Tuning a helical minibinder against a GreA/GreB domain protein

The starting design is a 73-residue minibinder that lays its first two helices across its target, a transcription elongation factor GreA/GreB C-terminal domain-containing protein from Alkalilimnicola ehrlichii.

Target: MSSSDVERLRPLLSVIERRNGGFKKAHLAALAGKLSVCREVSATAVPADIVTMNSLVAVQNLDSGEVYEFRLVFPGGYDAYGAYISVFSQLGSVLIGSKLGSVVALKSPKLQRLKVQEIRFQPEASGRFDL

Starting design: HNYYDFLTKFFRKENEEDLRELLDILESLAKSKMSEEQKEEIRKALKILLRYYKDDEEVRKFLEKLLEMLEKQ

The two are predicted to dock like this:
């Protein structure tokens, strides 16, 4: 993962953990675990095939073949025209740091297997280190 | 109807709930007794969110209020 993303995510997860005396939601515990063992690289060195914060990702539903486009954001990021996925949601917490071509599970609203088909925008690959 | 439209609405609601929960957590912690280390942790979280929500006046003003509460302690 990008060190910039880890430096932003870790404090937010830490305050959530402190207030609740742990992680009430399993996917947040899994995200915190992923951050604790991940290999950090500078934003300029992050591979272009890794999902980072503010990445625009095309995912394919492996059951229907449909392709959905999501932007991975910190909570409250919102565009009336698109799907902004919170990094602290079930899907967002799994997408962050995922490699192009990997398959992830979305269990709510219903069980689905989603493939990371394309990273249509990665801030780091586009020179956007301010995102 | 369209399953993609349904997912978009589902994720939007989930995103809004995550924001509300995070803001409630930060407010609760800002009102509690804290060590300097704990205050610094909250300060970092508030500044991350302030930079991200600079164009959302309502959220920005709320976060600025929490930061002021923290600095007064």
């Amino acid at each position: 993962m990008s060190s910039s993303d880890v430096e932003r995510l870790r404090p937010l997860l830490s305050v959530i953990e402190r207030r609740n005396g742990g992680f009430k939601k399993a996917h947040l515990a899994a995200l915190a675990g992923k951050l604790s063992v991940c290999r950090e690289v500078s934003a300029t060195a992050v591979p272009a095939d890794i999902v980072t914060m503010n990445s625009l990702v095309a995912v394919q539903n492996l059951d229907s073949g449909e392709v959905y486009e999501f932007r991975l954001v910190f909570p409250g990021g919102y565009d009336a025209y698109g799907a902004y996925i919170s990094v602290f949601s079930q899907l967002g917490s799994v997408l962050i740091g995922s490699k192009l071509g990997s398959v992830v599970a979305l269990k709510s609203p219903k069980l689905q297997r989603l493939k990371v088909q394309e990273i249509r925008f990665q801030p780091e690959a586009s020179g956007r280190f301010d995102l | 109807h369209n399953y993609y439209d349904f997912l978009t609405k589902f994720f939007r609601k989930e995103n809004e709930e995550d924001l509300r929960e995070l803001l409630d957590i930060l407010e609760s912690l800002a009102k509690s007794k804290m060590s300097e280390e704990q205050k610094e942790e909250i300060r970092k979280a508030l500044k991350i969110l302030l930079r991200y929500y600079k164009d959302d006046e309502e959220v920005r003003k709320f976060l600025e209020k929490l930061l002021e509460m923290l600095e007064k302690q």

All structures and outcomes here are computed predictions, untested by experiment.

Helix 1 rests its aromatic front end around target Tyr68, Phe70 and Pro109, crosses the target loop containing Pro75, and reaches target Val15 and Arg19. Helix 2 runs back along the target helix from Arg18 to Arg8. Each candidate mutates the best design so far, called the reference.

1. N2S and D55R change two loop residues with no lasting target contact. The candidate ranks higher and becomes the reference. Arg55 now lies against target Tyr78, while Ser2 stays unengaged. Arginine pairs well with aromatic rings, a plausible explanation, though neither mutation is tested alone.

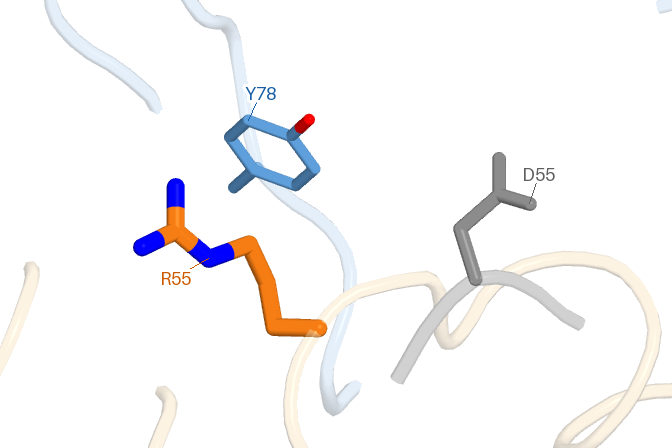
D55R beside target Tyr78, with the old binder overlaid on the new pose, the old side chain gray, the new one orange and target residues blue. Each close-up shows one of several predicted models, with close polar atoms joined by dashes; a bond that most other predictions lack is treated as absent in the text.

2. E21L replaces a glutamate that forms a salt bridge with target Lys25. It is predicted to bind worse. Leucine finds no steady partner, and binder Asp18 also loses its bridge to that lysine, so the cost may come from losing both charge pairs together.

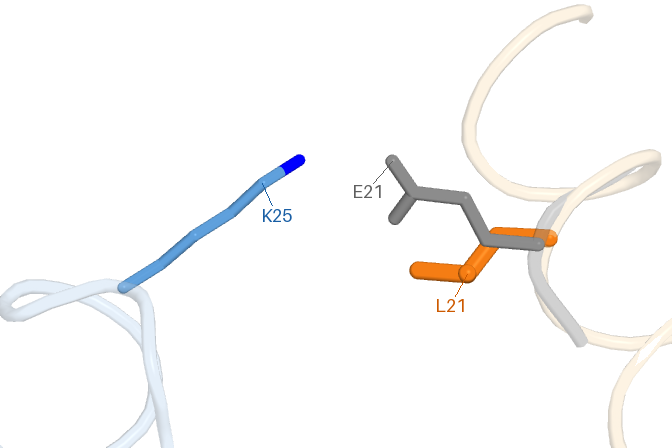
E21L with target Lys25.

3. Y4I, T8S, F10E and N15M arrive together. Tyr4 touches target Tyr68 and Phe70, Thr8 meets target Ala83, Phe10 covers target Ser108 and Pro109, and Asn15 hydrogen-bonds to the backbone of target Gly76 and Gly77. The set is computed to be strongly unfavorable. Met15 contacts target Tyr78 and Ser86, but the other three positions largely let go. Stripping away aromatic surface probably contributes.

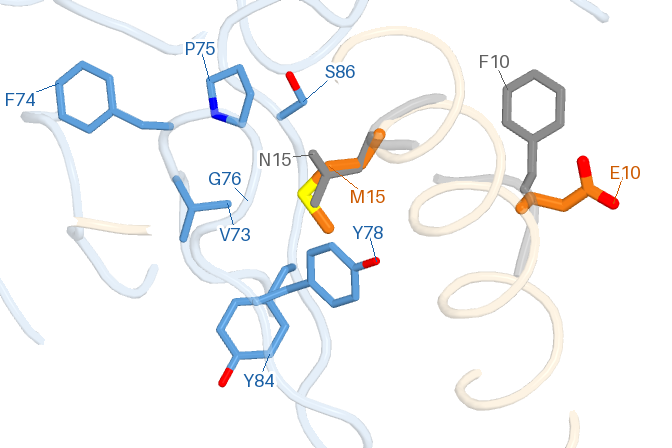
N15M and F10E, with target residues including Pro75, Tyr78 and Ser86.

4. I42T alters a helix 2 residue resting against target Arg18. The result is expected to be a stronger binder and is carried forward. Thr42 hydrogen-bonds to that arginine, as does the backbone of binder Gln38, and binder Ala45 settles against target Pro11 and Leu12. A smaller, polar side chain seems to suit the charged neighbor.

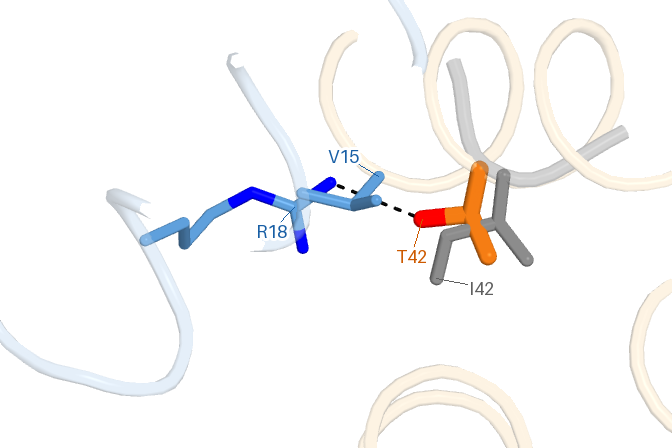
I42T with target Val15 and Arg18.

5. Next come F6Y, L7W, L19Q and A45I. Phe6 and Leu7 touch target Pro109, Leu19 lies on target Pro75 and Gly76, and Ala45 sits among target Pro11, Leu12 and Val15. This candidate ranks far lower. Trp7 reaches target Gln112, but binder Tyr3 loses its packing there, Tyr6 only grazes the proline, and Ile45 loses target Leu12. Added bulk may disturb the fit, though no single mutation can be blamed.

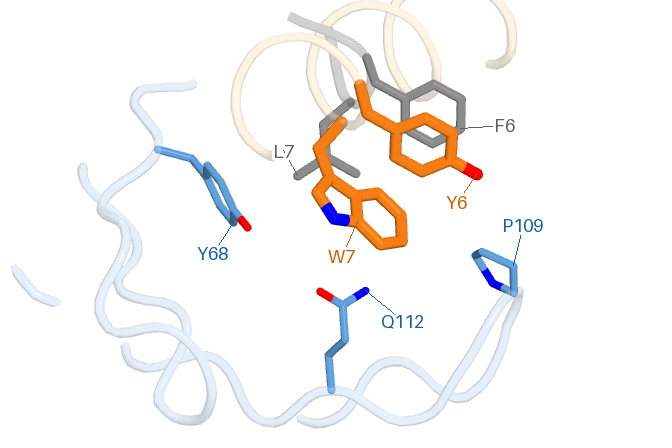
L7W and F6Y with target Tyr68, Pro109 and Gln112.

6. E14D shortens a side chain that touches target Ser89. Predicted binding is worse. Asp14 hardly reaches the serine, and binder Asp18 loses its hydrogen bond to that residue's backbone, along with contacts to target Pro75 and Phe88. With the charge unchanged, shorter reach or aspartate's lower helix propensity may be responsible.

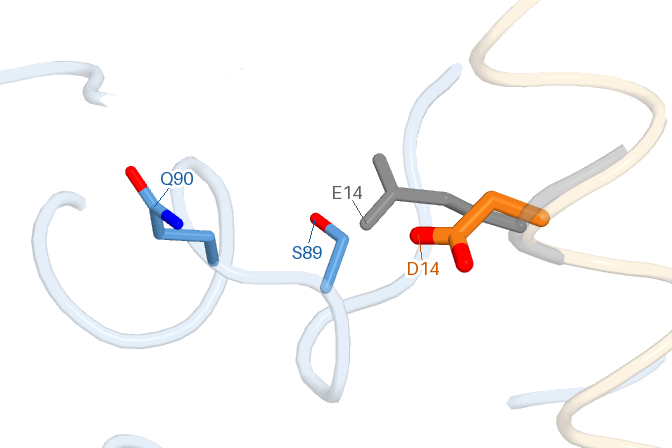
E14D with target Ser89 and Gln90.

7. M34Q changes a loop residue that grazes target Arg18, and I48V trims one touching target Arg8, Pro11, Leu12 and Phe74. The candidate ranks about level, so the reference stays. Gln34 hydrogen-bonds to target Arg18, while Val48 gives up target Pro11. The effects may be small or may cancel.

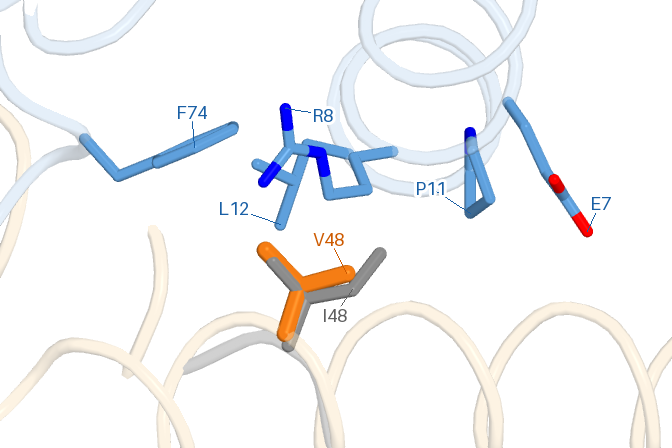
I48V with target residues including Arg8, Pro11, Leu12 and Phe74.

8. S28T and A45V add branching where Ser28 hydrogen-bonds to target Arg19 and Ala45 meets target Pro11, Leu12 and Val15. The pair is computed to be unfavorable. Val45 keeps those neighbors, but Thr28 loses the hydrogen bond and binder Leu26 leaves target Val15. Beta-branched residues fit helices less comfortably and may shift the packing.

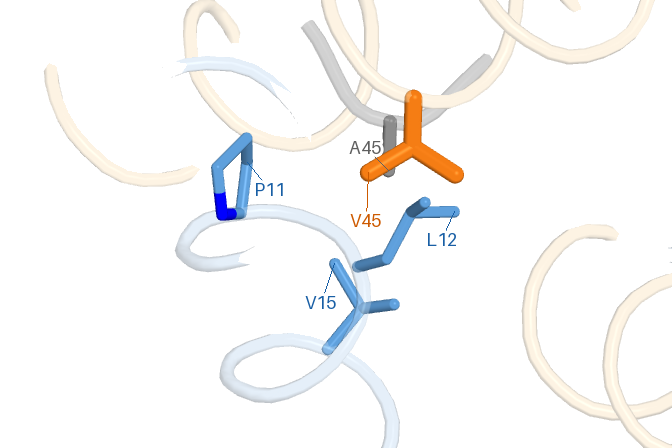
A45V with target Pro11, Leu12 and Val15.

9. N15M and I48V return, joined by I25A and Q38E. Asn15 bonds to the backbone of target Gly76 and Gly77, while Ile25, Gln38 and Ile48 line the target helix, including Ile16, Arg18 and Pro11 respectively. This candidate is predicted to bind better, and all four mutations enter the reference. Met15 trades hydrogen bonds for broad contact with target Val73, Pro75, Tyr78, Tyr84, Ile85 and Ser86; the other three gain no partners. Filling this largely nonpolar patch may help, although methionine is never tested alone and engages it less fully in candidate 3.

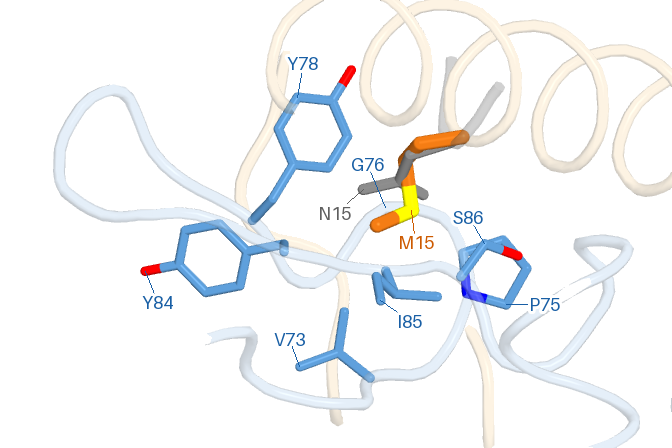
N15M with target residues including Val73, Pro75, Tyr78, Tyr84 and Ile85.

10. E16N, V48A, Y53R and R55L are combined. Glu16 skims target Tyr78, Val48 touches target Arg8, Leu12 and Phe74, Tyr53 meets target Gly76, and Arg55 hydrogen-bonds to the backbone of target Tyr78. A much weaker binder is expected. Arg53 pairs with target Asp130 but sits near the like charge of target Arg128. Ala48 keeps only target Arg8, and Leu55 loses target Tyr78. Those costs appear to outweigh the new salt bridge.

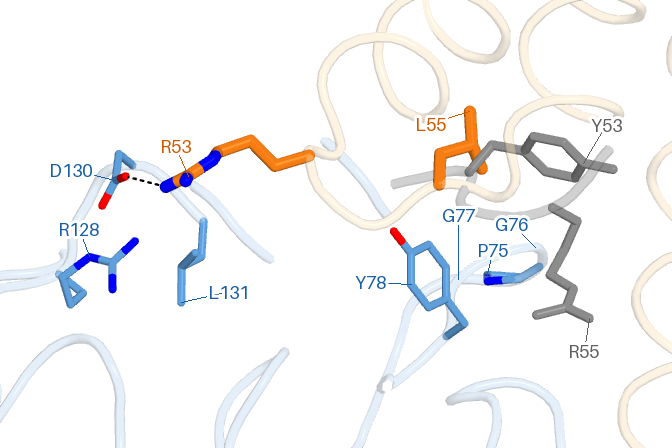
R55L and Y53R with target Gly76, Tyr78, Arg128 and Asp130, the old binder overlaid on the new pose.

11. F11A removes a ring nestled among target Phe70, Ile85, Leu91 and Leu106, while K65R changes a helix 3 residue outside the interface. The candidate ranks lower. Ala11 only brushes target Ile85, and Arg65 remains unengaged, so the vacated hydrophobic patch is the likelier cause.

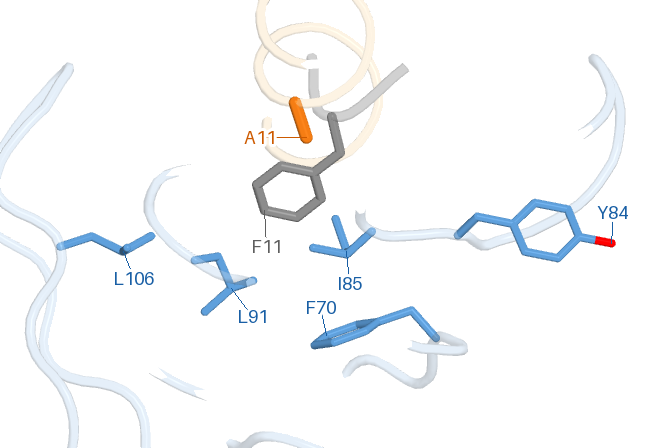
F11A with target residues including Phe70, Ile85, Leu91 and Leu106.

12. Y4N and F11K put polar residues in place of Tyr4, which lies against target Tyr68 and Phe70, and Phe11 in its hydrophobic patch. Binding is predicted to be worse. Asn4 has only a glancing contact with target Glu69, and Lys11 retains just target Ile85. Neither seems able to replace a ring on this greasy surface.

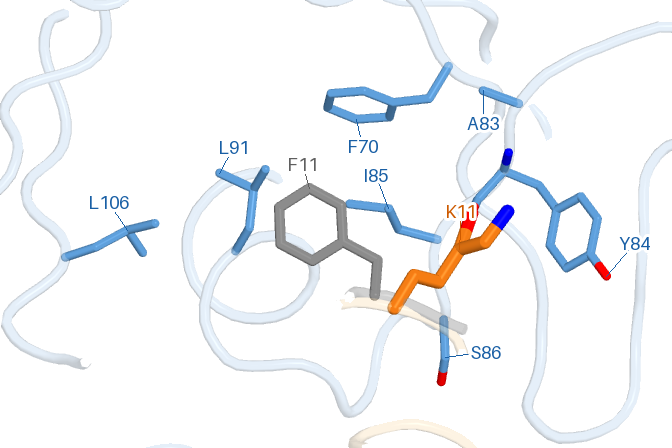
F11K amid target residues including Phe70, Ile85, Leu91 and Leu106.

13. T8G, D24K, L26V and R51Y span both interface helices. Thr8 touches target Ala83, Asp24 pairs with target Arg19, Leu26 meets target Val15, and Arg51 bonds to the backbone of target Asp130 near target Arg8. The combination ranks far lower. Val26 keeps its contact and Tyr51 its hydrogen bond, but Gly8 disengages and Lys24 forfeits the salt bridge. Charge reversal and a helix-loosening glycine are both plausible causes.

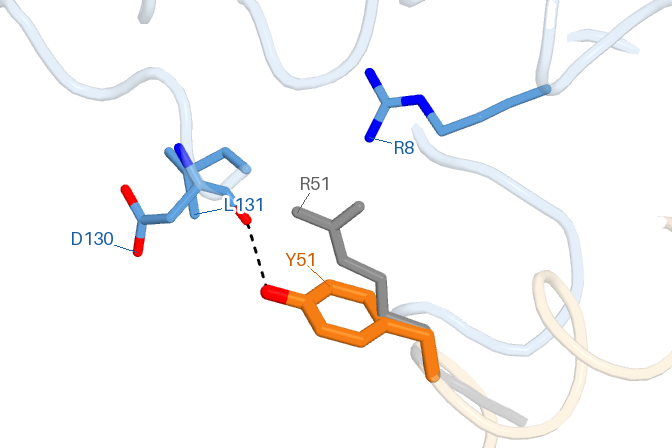
R51Y with target Arg8, Asp130 and Leu131.

14. A45H places a ring where alanine sits among target Pro11, Leu12 and Val15. This single mutation is computed to be strongly unfavorable. His45 touches only target Pro11, and distant binder Arg12 loses its hold on target Tyr78 and Asp79. The space is probably too tight for histidine, shifting the whole binder.

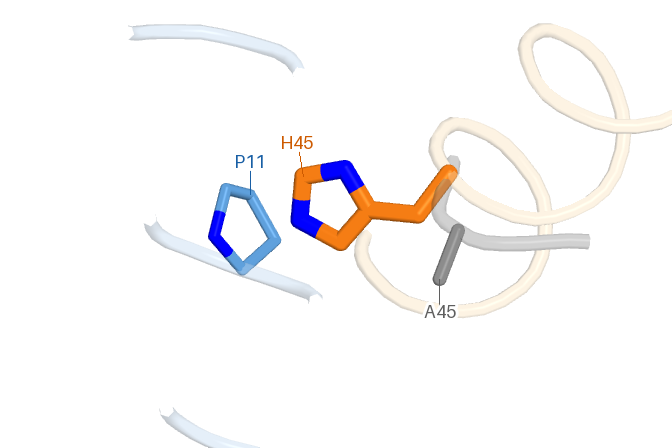
A45H with target Pro11, the old binder overlaid on the new pose.

15. D5S changes a helix 1 residue with no stable target partner. The ranking is essentially unchanged, and the reference is kept. Ser5 is equally unengaged, which suggests a tolerant position.

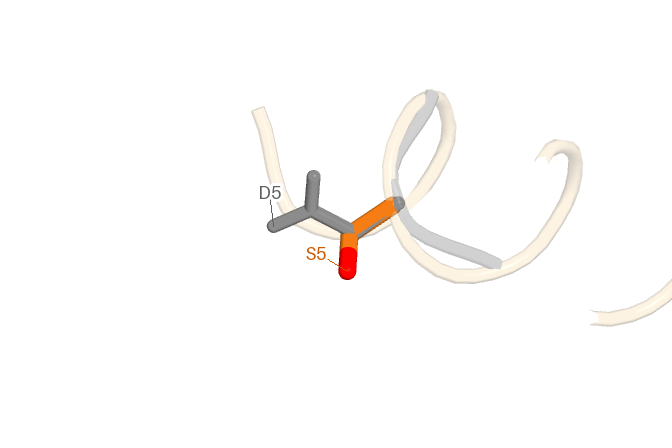
D5S, with no target residue near enough to draw.

16. E21L is tried again, now with Glu21 touching target Ile16, hydrogen-bonding to target Asn20 and pairing with target Lys25. It is predicted to bind about as well and is not adopted. Leu21 scarcely reaches the lysine, so its own contacts do not explain the result. Unlike in candidate 2, binder Asp18 keeps its salt bridge, which may cushion the loss.

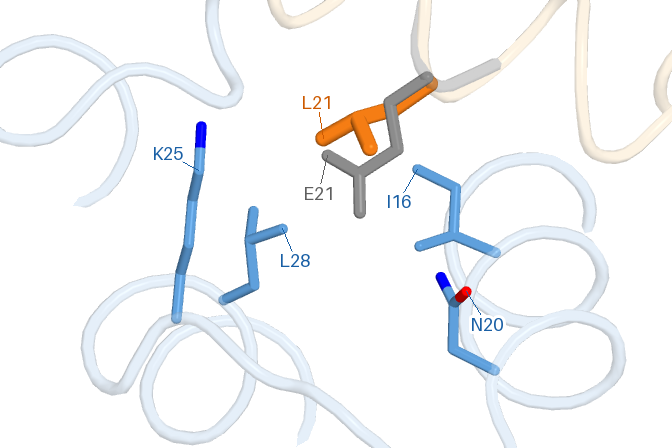
E21L with target Ile16, Asn20, Lys25 and Leu28.

17. M15P replaces the methionine spread over the patch around target Val73 and Ile85, and R55K replaces the arginine bonded to the backbone of target Tyr78. The candidate is expected to be a far weaker binder. Pro15 retains only target Tyr78 and Ser86, and Lys55 loses the hydrogen bond. Proline may also distort helix 1, consistent with binder Tyr3 losing contacts.

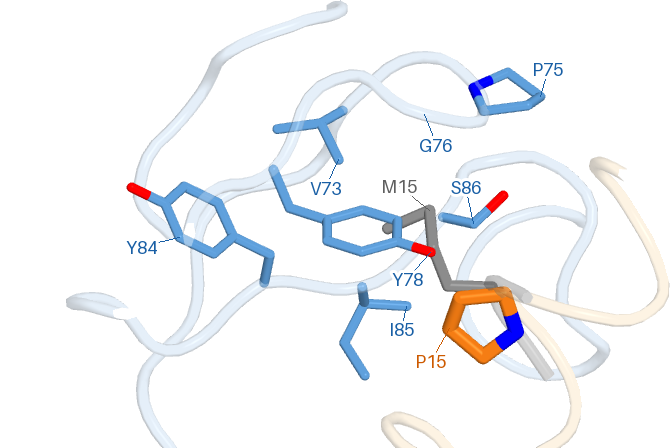
M15P with target residues including Val73, Tyr78, Ile85 and Ser86.

18. F6V, R12F, M15I and A25V all fall in helix 1. Phe6 touches target Pro109, Arg12 holds target Tyr78 and Asp79, Met15 fills its patch, and Ala25 meets target Val15 and Arg19. Predicted binding is much worse. Val25 gains target Ile16, but Val6 and Phe12 make no lasting contact, and Ile15 misses target Val73 and Pro75. Several losses probably add up.

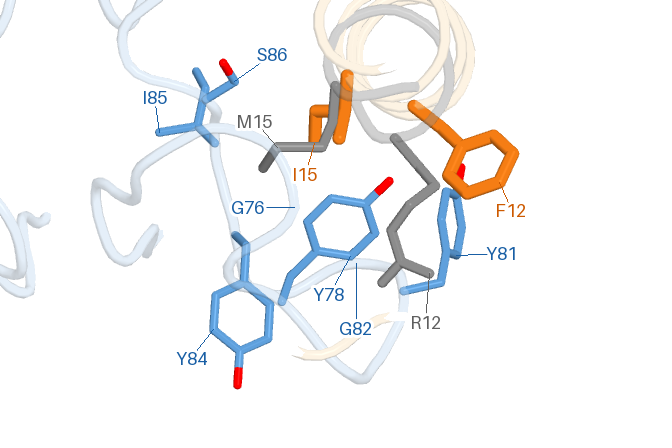
M15I and R12F with target residues including Tyr78, Tyr84, Ile85 and Ser86.

The best design overall is candidate 9, carrying N2S, N15M, I25A, Q38E, I42T, I48V and D55R. It ranks far higher than the start, and its interface is predicted with confidence.

Final design: HSYYDFLTKFFRKEMEEDLRELLDALESLAKSKMSEEEKEETRKALKVLLRYYKRDEEVRKFLEKLLEMLEKQ

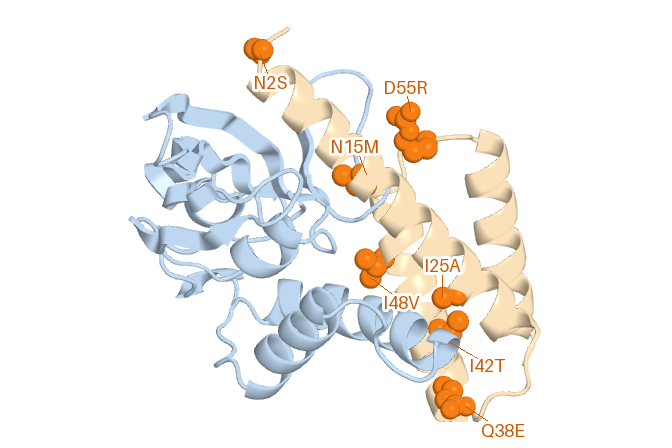
The final complex, with the target pale blue, the binder pale orange and side chains that differ from the start as orange spheres.

The predictions favor a binder with large hydrophobic residues early in helix 1: Tyr4 and Phe11 around target Phe70, and Phe6 and Phe10 on target Pro109. A flexible methionine at position 15 appears to suit the patch beside target Val73. Most of this evidence comes from combined mutations.

Single mutations give clearer guidance. The predictions favor a small alanine at position 45 against the target helix, threonine at 42 to hydrogen-bond with target Arg18, and glutamate over aspartate at 14. The best design also keeps arginines at 12 and 55 beside target Tyr78, a medium-sized hydrophobic residue at 48, and acidic partners for target Lys25 and Arg19.

The predictions argue against enlarging position 45, removing the helix 1 rings or giving up the salt bridges to target Lys25 altogether. Less directly, they also discourage glycine or proline within helix 1.